# Designing a minibinder against a GNAT family acetyltransferase

Target, an acetyltransferase (GNAT) family protein: MALQLIDYQHQYQPYFEKLNKAWLEKYFTVEPLDKWVLENPEEALLQHGGKIYFVTLNGAIVGTVALRFIEDGVYEMTKMAVDFNCHGAGAGQFLCQSAIDKAREMGMEKLMLWSNRVLENAIHIYRKLGFIEVPVVKGAYGRADIQMEINFK

Starting binder: MAKRKKLTKKQREESRKVIREFYRELLSTDLSDEDLIFAYLLYDKLMFDNFTKEEVREIYEEFKKNGKEKTKELLRKLAKQ

Co-folded model of the target and the binder:
């Protein structure tokens, strides 16, 4: 199976929206901020140096992740979603590792995330790839109950 | 988007502390959907731009008092300085 990372292009916005909405509807709910961010990713995520990536499996987009600017040297890994029909191909781990690699290439000092403990498989991947749990600082989304980070320096 | 003149490292850290404090305060209140979205965008703009801590306080107090449209007007005024 051939997994590849590709950069965001405007034509891929519907995949960013669809994958994330499907994931949120399965585990949580689409909150108003989610809806706006997913429908307006250029303004919400890209305009201040953020990034959006997709993973393809044999040329088909099967997952996505965003790196959101927080402050100089600090980014959030957010809006990570993988097609539910793609389990067993390692797309989630590939996407997470790729986001970490891109953050390092960009010279980031820290990559952060917020998640929910119900997402046991995702949190396992995050720990495996070097994320460490830290005390939660309340964010913009009600669903988050765990905060993790990687420090590159 | 044009950046303002850079602050010193100390000044940026002071501004960031104020930005984080106001943002956390706003998120603890019962914001409308539009105001939540604006608060999100305002955080990103203030962390990216080079406003002093005094300007950051002025911007957040304007938002709290008069809402997002007056805050946009203030941001445009400060960007010209």
């Amino acid at each position: 199976m051939a997994l590849q990372l590709i950069d965001y292009q405007h034509q891929y916005q519907p995949y960013f929206e669809k994958l994330n909405k499907a994931w949120l509807e399965k585990y949580f709910t689409v909150e108003p901020l989610d809806k706006w961010v997913l429908e307006n990713p250029e303004e919400a995520l890209l305009q201040h140096g953020g990034k959006i990536y997709f993973v393809t499996l044999n040329g088909a987009i099967v997952g996505t992740v965003a790196l959101r600017f927080i402050e100089d040297g600090v980014y959030e890994m957010t809006k990570m979603a993988v097609d539910f029909n793609c389990h067993g191909a390692g797309a989630g781990q590939f996407l997470c590792q790729s986001a970490i690699d891109k953050a390092r290439e960009m010279g980031m000092e820290k990559l952060m995330l917020w998640s929910n403990r119900v997402l046991e498989n995702a949190i396992h991947i995050y720990r495996k790839l070097g994320f460490i749990e830290v005390p939660v600082v309340k964010g913009a989304y009600g669903r988050a109950d765990i905060q993790m980070e990687i420090n590159f320096k | 988007m044009a950046k303002r003149k850079k602050l010193t490292k100390k000044q940026r850290e002071e501004s960031r502390k104020v930005i984080r404090e106001f943002y956390r305060e706003l998120l603890s209140t019962d914001l409308s959907d539009e105001d939540l979205i604006f608060a999100y965008l305002l955080y990103d703009k203030l962390m990216f731009d080079n406003f002093t801590k005094e300007e950051v306080r002025e911007i957040y107090e304007e938002f709290k008092k008069n809402g997002k449209e007056k805050t946009k007007e203030l941001l445009r005024k400060l960007a010209k300085q």

Every structure and effect described here comes from computational prediction, and none has been measured.

1. The first mutant changes the starting binder's tyrosine 23 to phenylalanine, leucine 27 to methionine and isoleucine 37 to alanine. Tyr23 grazes the target's Ala140, Leu27 rests on its Gly139 and Ala140, and Ile37 lies against its Trp36. With these substitutions, predicted binding suffers greatly. No reliable pose emerges, and the blame cannot be divided among them. The starting binder remains the parent, the best design so far, from which each mutant is made.

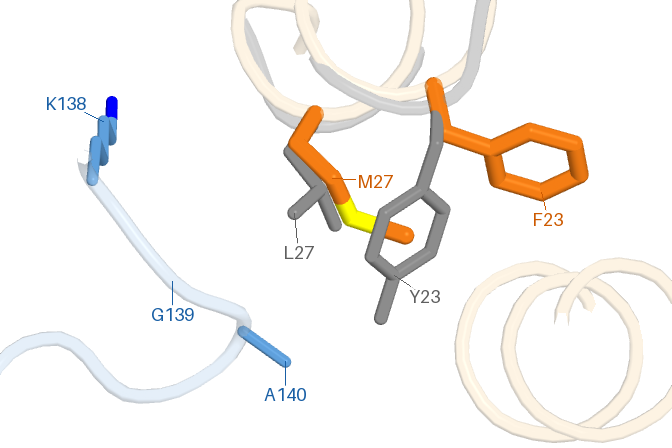
Leucine 27 to methionine and tyrosine 23 to phenylalanine, overlaid on the parent's pose, with old side chains gray, new ones orange and target residues Lys138, Gly139 and Ala140 blue. The close-ups each come from a single predicted structure, whose polar contacts are dashed; some don't hold up in repeat predictions, and the text doesn't count them.

2. In the first helix, arginine 24, which leans on the target's Val137, goes to tryptophan. This makes predicted binding weaker. The mutant cannot be placed with confidence, perhaps because a rigid ring fits poorly where a flexible chain lay.

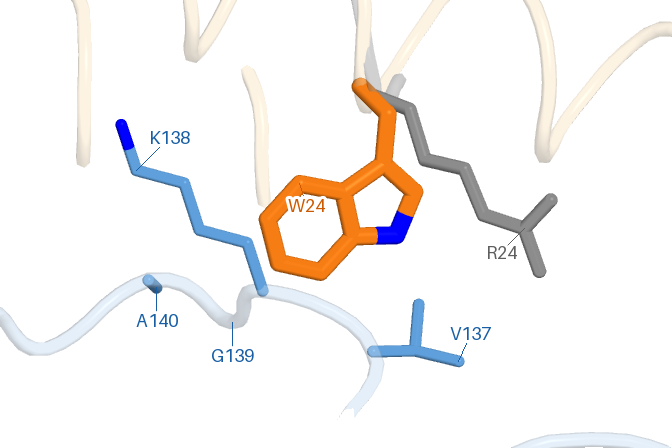
Arginine 24 to tryptophan, overlaid on the parent's pose near target Val137 and Lys138.

3. In the second helix, leucine 36 goes to glycine. The leucine only brushes the target's Leu33. With glycine present, the binder's grip is expected to stay about the same. Gly36 makes no lasting contact. The binder's Tyr40 gains a hydrogen bond to the backbone of target Ala44 but leaves target Val37, and the binder's Asp44 loses its salt bridge to target Arg68. These shifts may offset one another, and the parent is kept.

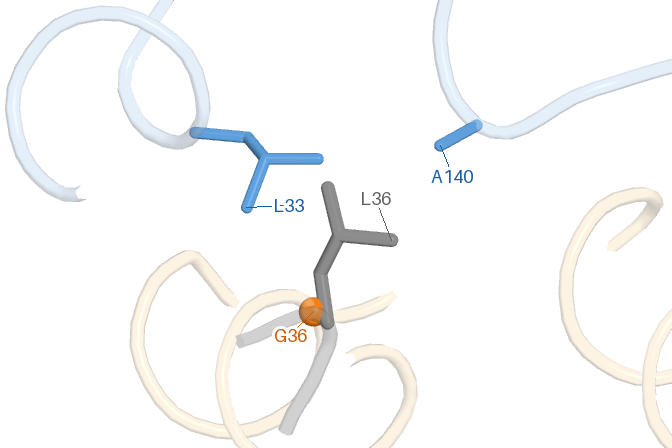
Leucine 36 to glycine, with target Leu33 and Ala140.

4. Isoleucine 37, seated against the target's Trp36, goes to tryptophan. Here, computed binding suffers badly. No dependable pose is found, and a second large ring may simply lack room beside the target's own.

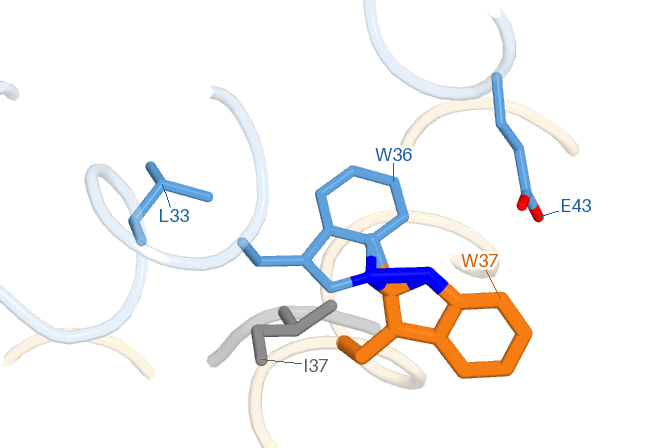
Isoleucine 37 to tryptophan, with target Leu33, Trp36 and Glu43.

5. Tyrosine 40 goes to aspartate. The tyrosine nestles among the target's Leu33, Trp36, Val37 and Arg68, and hydrogen-bonds to that arginine. The substitution makes predicted binding much weaker, leaving no trustworthy pose. Although aspartate could in principle pair with arginine, it is probably too short and polar to replace a ring in this largely hydrophobic site.

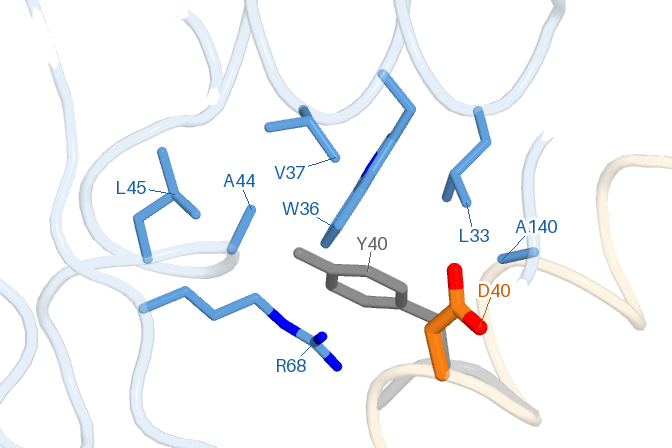
Tyrosine 40 to aspartate, overlaid on the parent's pose among target Leu33, Trp36, Val37 and Arg68.

6. Lysine 45, in light contact with the target's His48, goes to histidine. Once histidine is present, the binder's hold is predicted to loosen sharply. The pose becomes uncertain, an effect that so slight a contact does not explain.

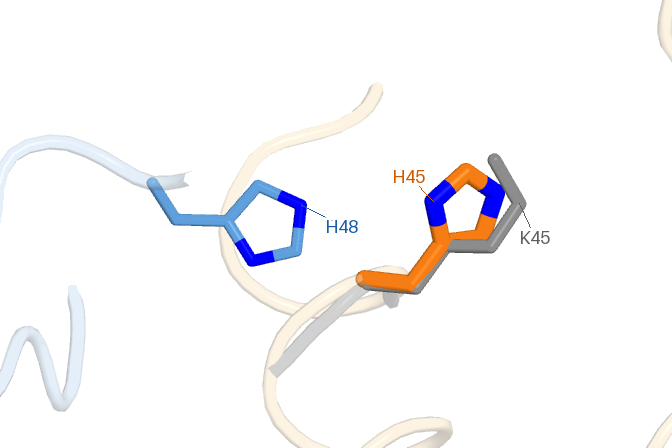
Lysine 45 to histidine, overlaid on the parent's pose beside target His48.

7. Phenylalanine 48, which lies against the target's His48 and Phe69, goes to tyrosine. On this change, predicted binding improves. Tyr48 keeps both partners, and the binder's Tyr40 gains a hydrogen bond to the backbone of target Ala44. The added hydroxyl has no evident partner, so the benefit may come from a small change in how the helix sits. This mutant becomes the parent.

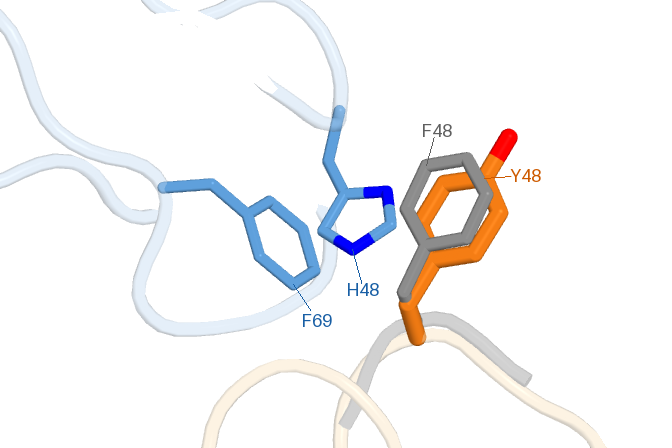
Phenylalanine 48 to tyrosine, with target His48 and Phe69.

8. Arginine 20, which forms a salt bridge with the target's Glu71, goes to tyrosine. This makes computed binding far weaker. Tyr20 lies on target Val137 instead, while the binder's Arg24 settles against target Lys138 and hydrogen-bonds to its backbone. These contacts apparently cannot make up for the lost charge pair.

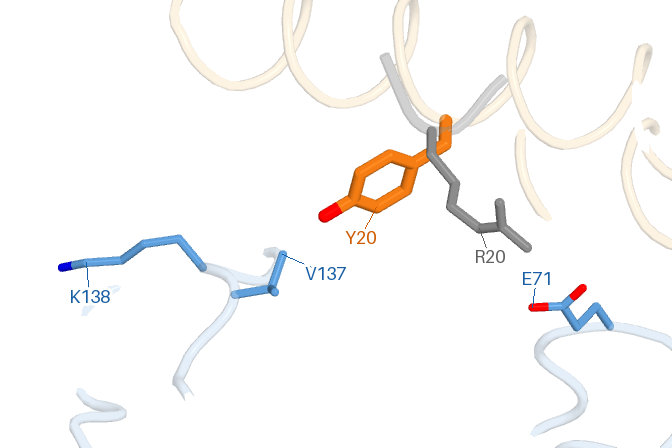
Arginine 20 to tyrosine, with target Glu71, Val137 and Lys138.

9. This mutant combines arginine 16 to lysine, leucine 27 to methionine and tyrosine 48 to threonine. On the target, Arg16 pairs with Glu71 and Asp72, Leu27 covers Gly139 and Ala140, and Tyr48 meets His48 and Phe69. With all three present, the binder's hold is expected to stay roughly level. Lys16 keeps only Glu71, Met27 only Ala140, and Thr48 only Phe69. Possibly in compensation, the binder's Tyr43 hydrogen-bonds to the backbone of target Ile70, and its Asp44 reaches target His48. The parent is unchanged.

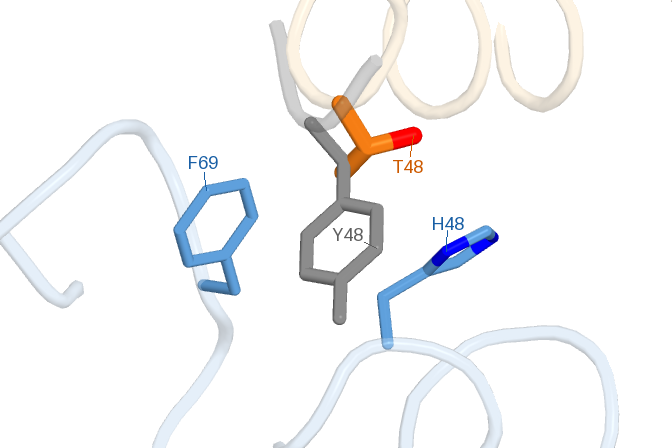
Tyrosine 48 to threonine, with target His48 and Phe69.

10. Next come isoleucine 37 to valine, tyrosine 40 to phenylalanine and tyrosine 43 to methionine. Ile37 touches the target's Trp36, and Tyr43 skims its Arg68 and Ile70. Tyr40 sits against target Leu33 and Trp36 and hydrogen-bonds to Arg68 and the Ala44 backbone. For this combination, predicted binding suffers severely, and no convincing pose remains. Phenylalanine lacks the hydroxyl for such hydrogen bonds, a plausible cause, though the other substitutions may share responsibility.

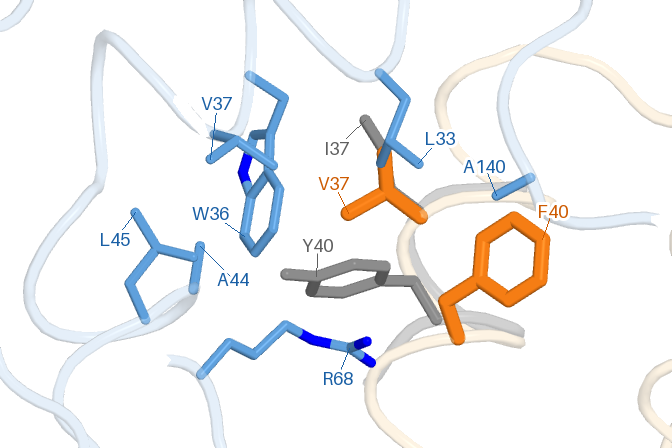
Tyrosine 40 to phenylalanine and isoleucine 37 to valine, overlaid on the parent's pose near target Leu33, Trp36 and Arg68.

11. Arginine 20, the partner of the target's Glu71, now goes to tryptophan. The substitution makes modelled binding much weaker, with no reliable placement. Two different aromatic residues have now fared poorly here, which suggests that the positive charge matters.

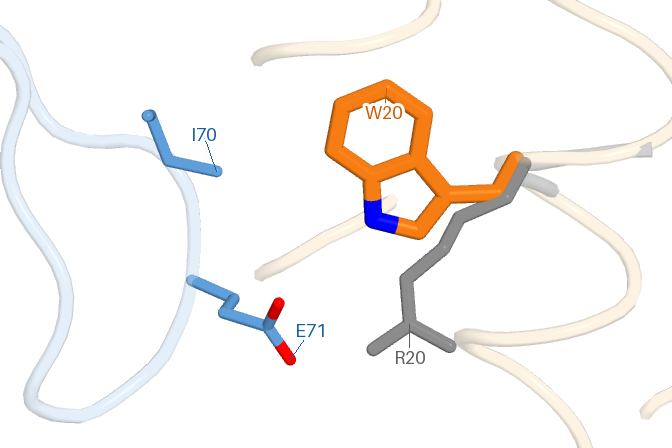
Arginine 20 to tryptophan, overlaid on the parent's pose beside target Ile70 and Glu71.

12. Leucine 36, at the fringe of the target's Leu33, goes to alanine. With alanine in place, the binder's hold is predicted to loosen greatly, and the pose is uncertain. The contacts do not explain this, since the still smaller glycine is tolerated in mutant 3, albeit in an earlier parent.

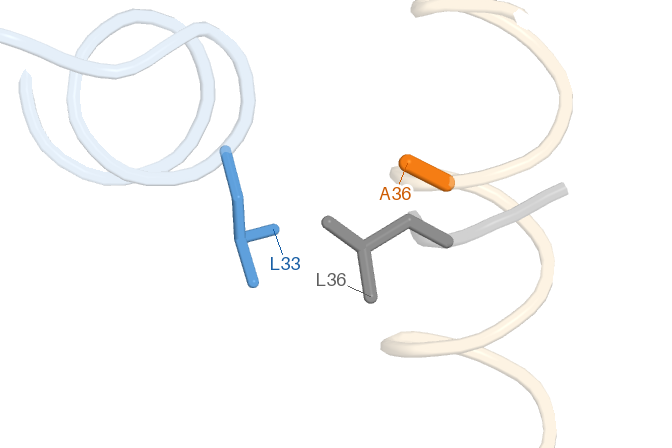
Leucine 36 to alanine, with target Leu33.

13. Methionine 47, loosely touching the target's Phe69, Ile70 and Glu71, goes to leucine. In this case, computed binding suffers heavily. No secure pose is found. Branched leucine may fit less easily than flexible methionine along this target strand, but such faint contacts are thin evidence.

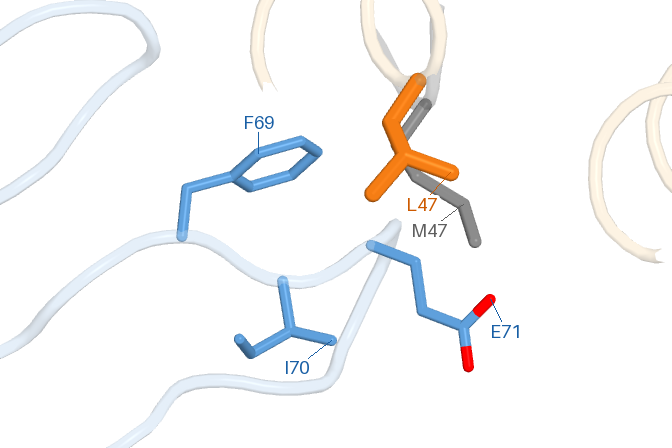
Methionine 47 to leucine, with target Phe69, Ile70 and Glu71.

14. Tyrosine 43, which only skims the target's Arg68 and Ile70, goes to arginine. This makes predicted binding much stronger. Arg43 lies against target Ile70 and hydrogen-bonds to the backbone of Phe69 and Ile70, while the binder's Met47 settles onto Phe69. Arginine is a long hydrogen-bond donor, well suited to reaching a strand's exposed carbonyls, and this seems to outweigh the nearby like charge of target Arg68. The mutant becomes the parent.

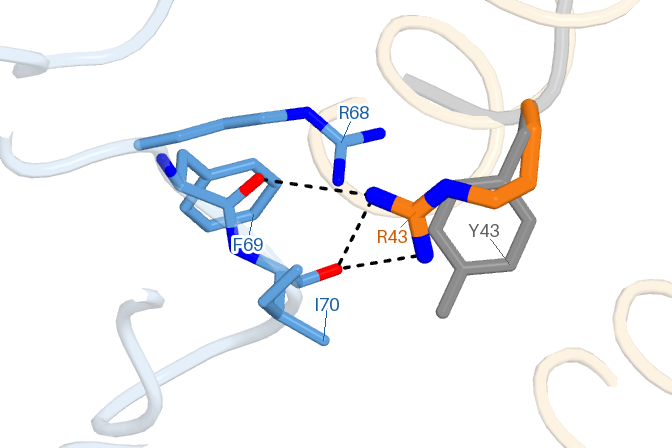
Tyrosine 43 to arginine, with target Arg68, Phe69 and Ile70.

15. Aspartate 33, resting on the target's Pro32, goes to phenylalanine. Given this substitution, the binder's hold is expected to loosen drastically. No credible pose results. The ring may crowd the target's helix, or the aspartate may help stabilize the start of the binder's own.

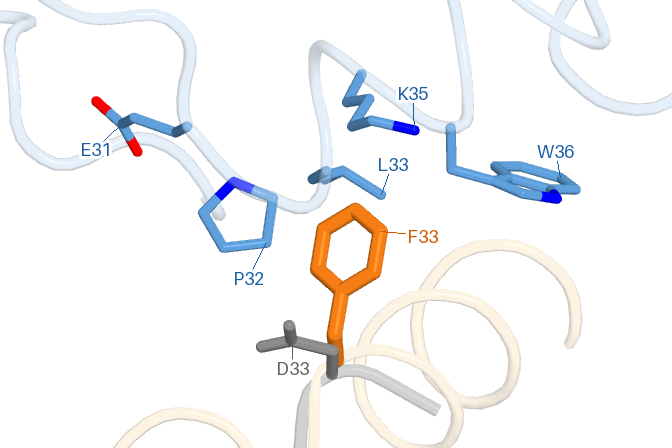
Aspartate 33 to phenylalanine, overlaid on the parent's pose near target Glu31, Pro32 and Trp36.

16. This mutant joins aspartate 44 to glutamine, lysine 45 to histidine and methionine 47 to tyrosine. Asp44 forms a salt bridge with the target's Arg68, Lys45 grazes its His48, and Met47 lies on its Phe69. For this set, predicted binding suffers greatly, and the pose is unresolved. Glutamine gives up the charge pair, but His45 alone is damaging in mutant 6, so the loss cannot be assigned to that salt bridge.

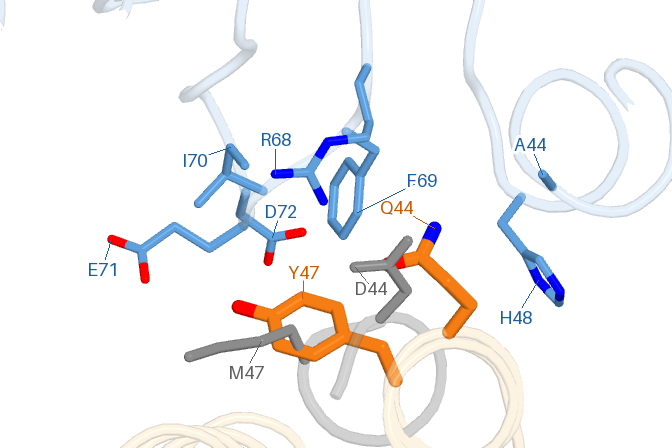
Aspartate 44 to glutamine and methionine 47 to tyrosine, with target Arg68, Phe69 and Ile70.

17. Serine 15 goes to alanine, arginine 16 to glutamine and leucine 41 to alanine. Ser15 has no stable target contact, Arg16 pairs with the target's Glu71 and Asp72, and Leu41 touches its Trp36 and Glu43. Together the substitutions make predicted binding stronger. Ala15 stays clear of the target, Gln16 lies against Glu71 and Asp72 and hydrogen-bonds to the latter, and Ala41 keeps Trp36. The binder's Ile37 now reaches target Leu33, its Lys45 rests on His48, and its Met47 moves from Phe69 to Glu71. A smaller residue 41 may let the helix sit closer, but no substitution can be credited alone. All three pass into the new parent.

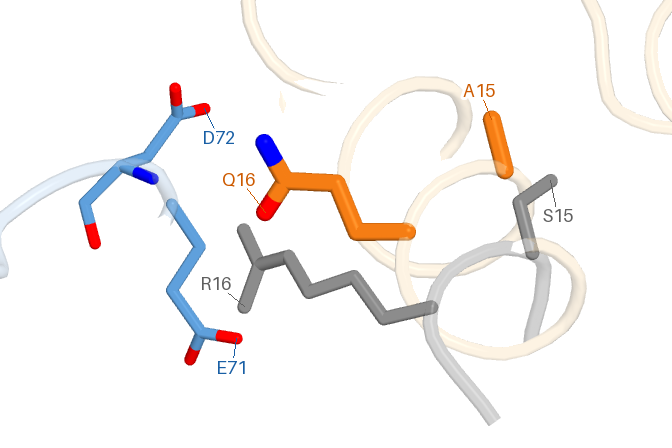
Arginine 16 to glutamine and serine 15 to alanine, with target Glu71 and Asp72.

18. Leucine 36 goes to valine, tyrosine 40 to threonine and tyrosine 48 to histidine. On the target, Leu36 brushes Ala140, and Tyr48 covers His48, Gly49 and Phe69. Tyr40 contacts target Leu33, Trp36, Arg68 and Ala140, with a hydrogen bond to Arg68. With these substitutions present, the binder's hold is predicted to loosen sharply, and no firm pose survives. Losing the ring at position 40 is a likely contributor, though it is not isolated here.

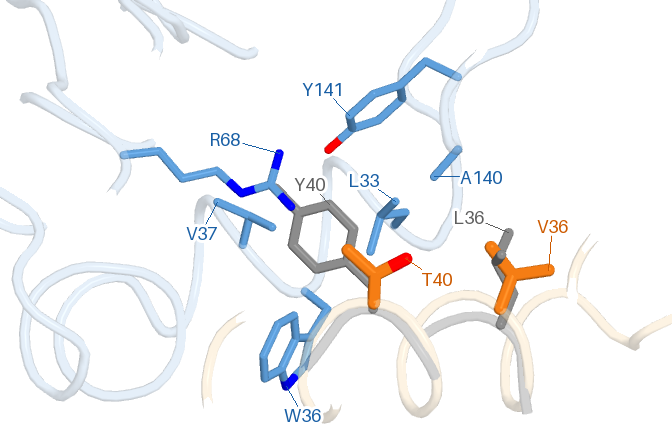
Tyrosine 40 to threonine and leucine 36 to valine, overlaid on the parent's pose near target Leu33, Trp36, Arg68 and Ala140.

The best design overall is mutant 17, which differs from the start by Ala15, Gln16, Ala41, Arg43 and Tyr48. Its modelled interface is confident, and its predicted binding is far stronger than the starting binder's.

Final binder: MAKRKKLTKKQREEAQKVIREFYRELLSTDLSDEDLIFAYALRDKLMYDNFTKEEVREIYEEFKKNGKEKTKELLRKLAKQ

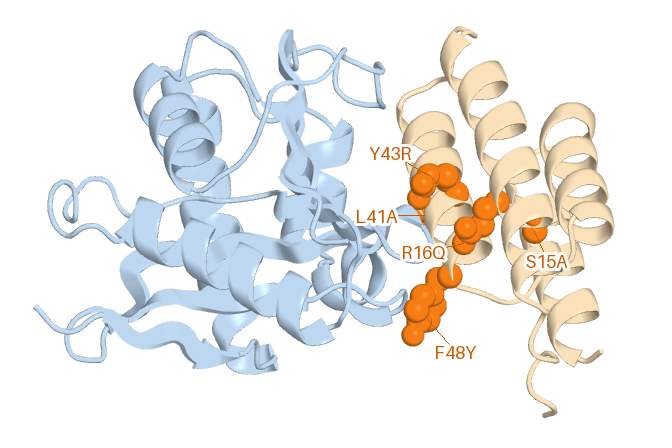
The whole final complex, with the target pale blue, the binder pale orange and side chains that differ from the start shown as orange spheres.

Against this target, the predictions favor a second helix anchored by Tyr40, whose ring lies by the target's Leu33 and Trp36 while it hydrogen-bonds to Arg68. Beside it, they favor a medium-sized hydrophobic residue, Ile37, on target Trp36, and alanine suffices at position 41. The clearest gain comes from Arg43, a long donor that reaches the target's backbone at Ile70. Asp44 pairs with target Arg68, and tyrosine is preferred to phenylalanine at position 48, against target His48 and Phe69.

On the first helix, the predictions favor a positive Arg20 opposite the target's Glu71. Arg12 pairs with target Asp72, while position 16 can meet that residue with a neutral glutamine. They disfavor large aromatic residues at binder positions 20, 24, 33 and 37, and every mutant that replaces Tyr40 fares much worse. Lightly touching residues also call for care, since Ala36, His45 and Leu47 each sharply weaken predicted binding.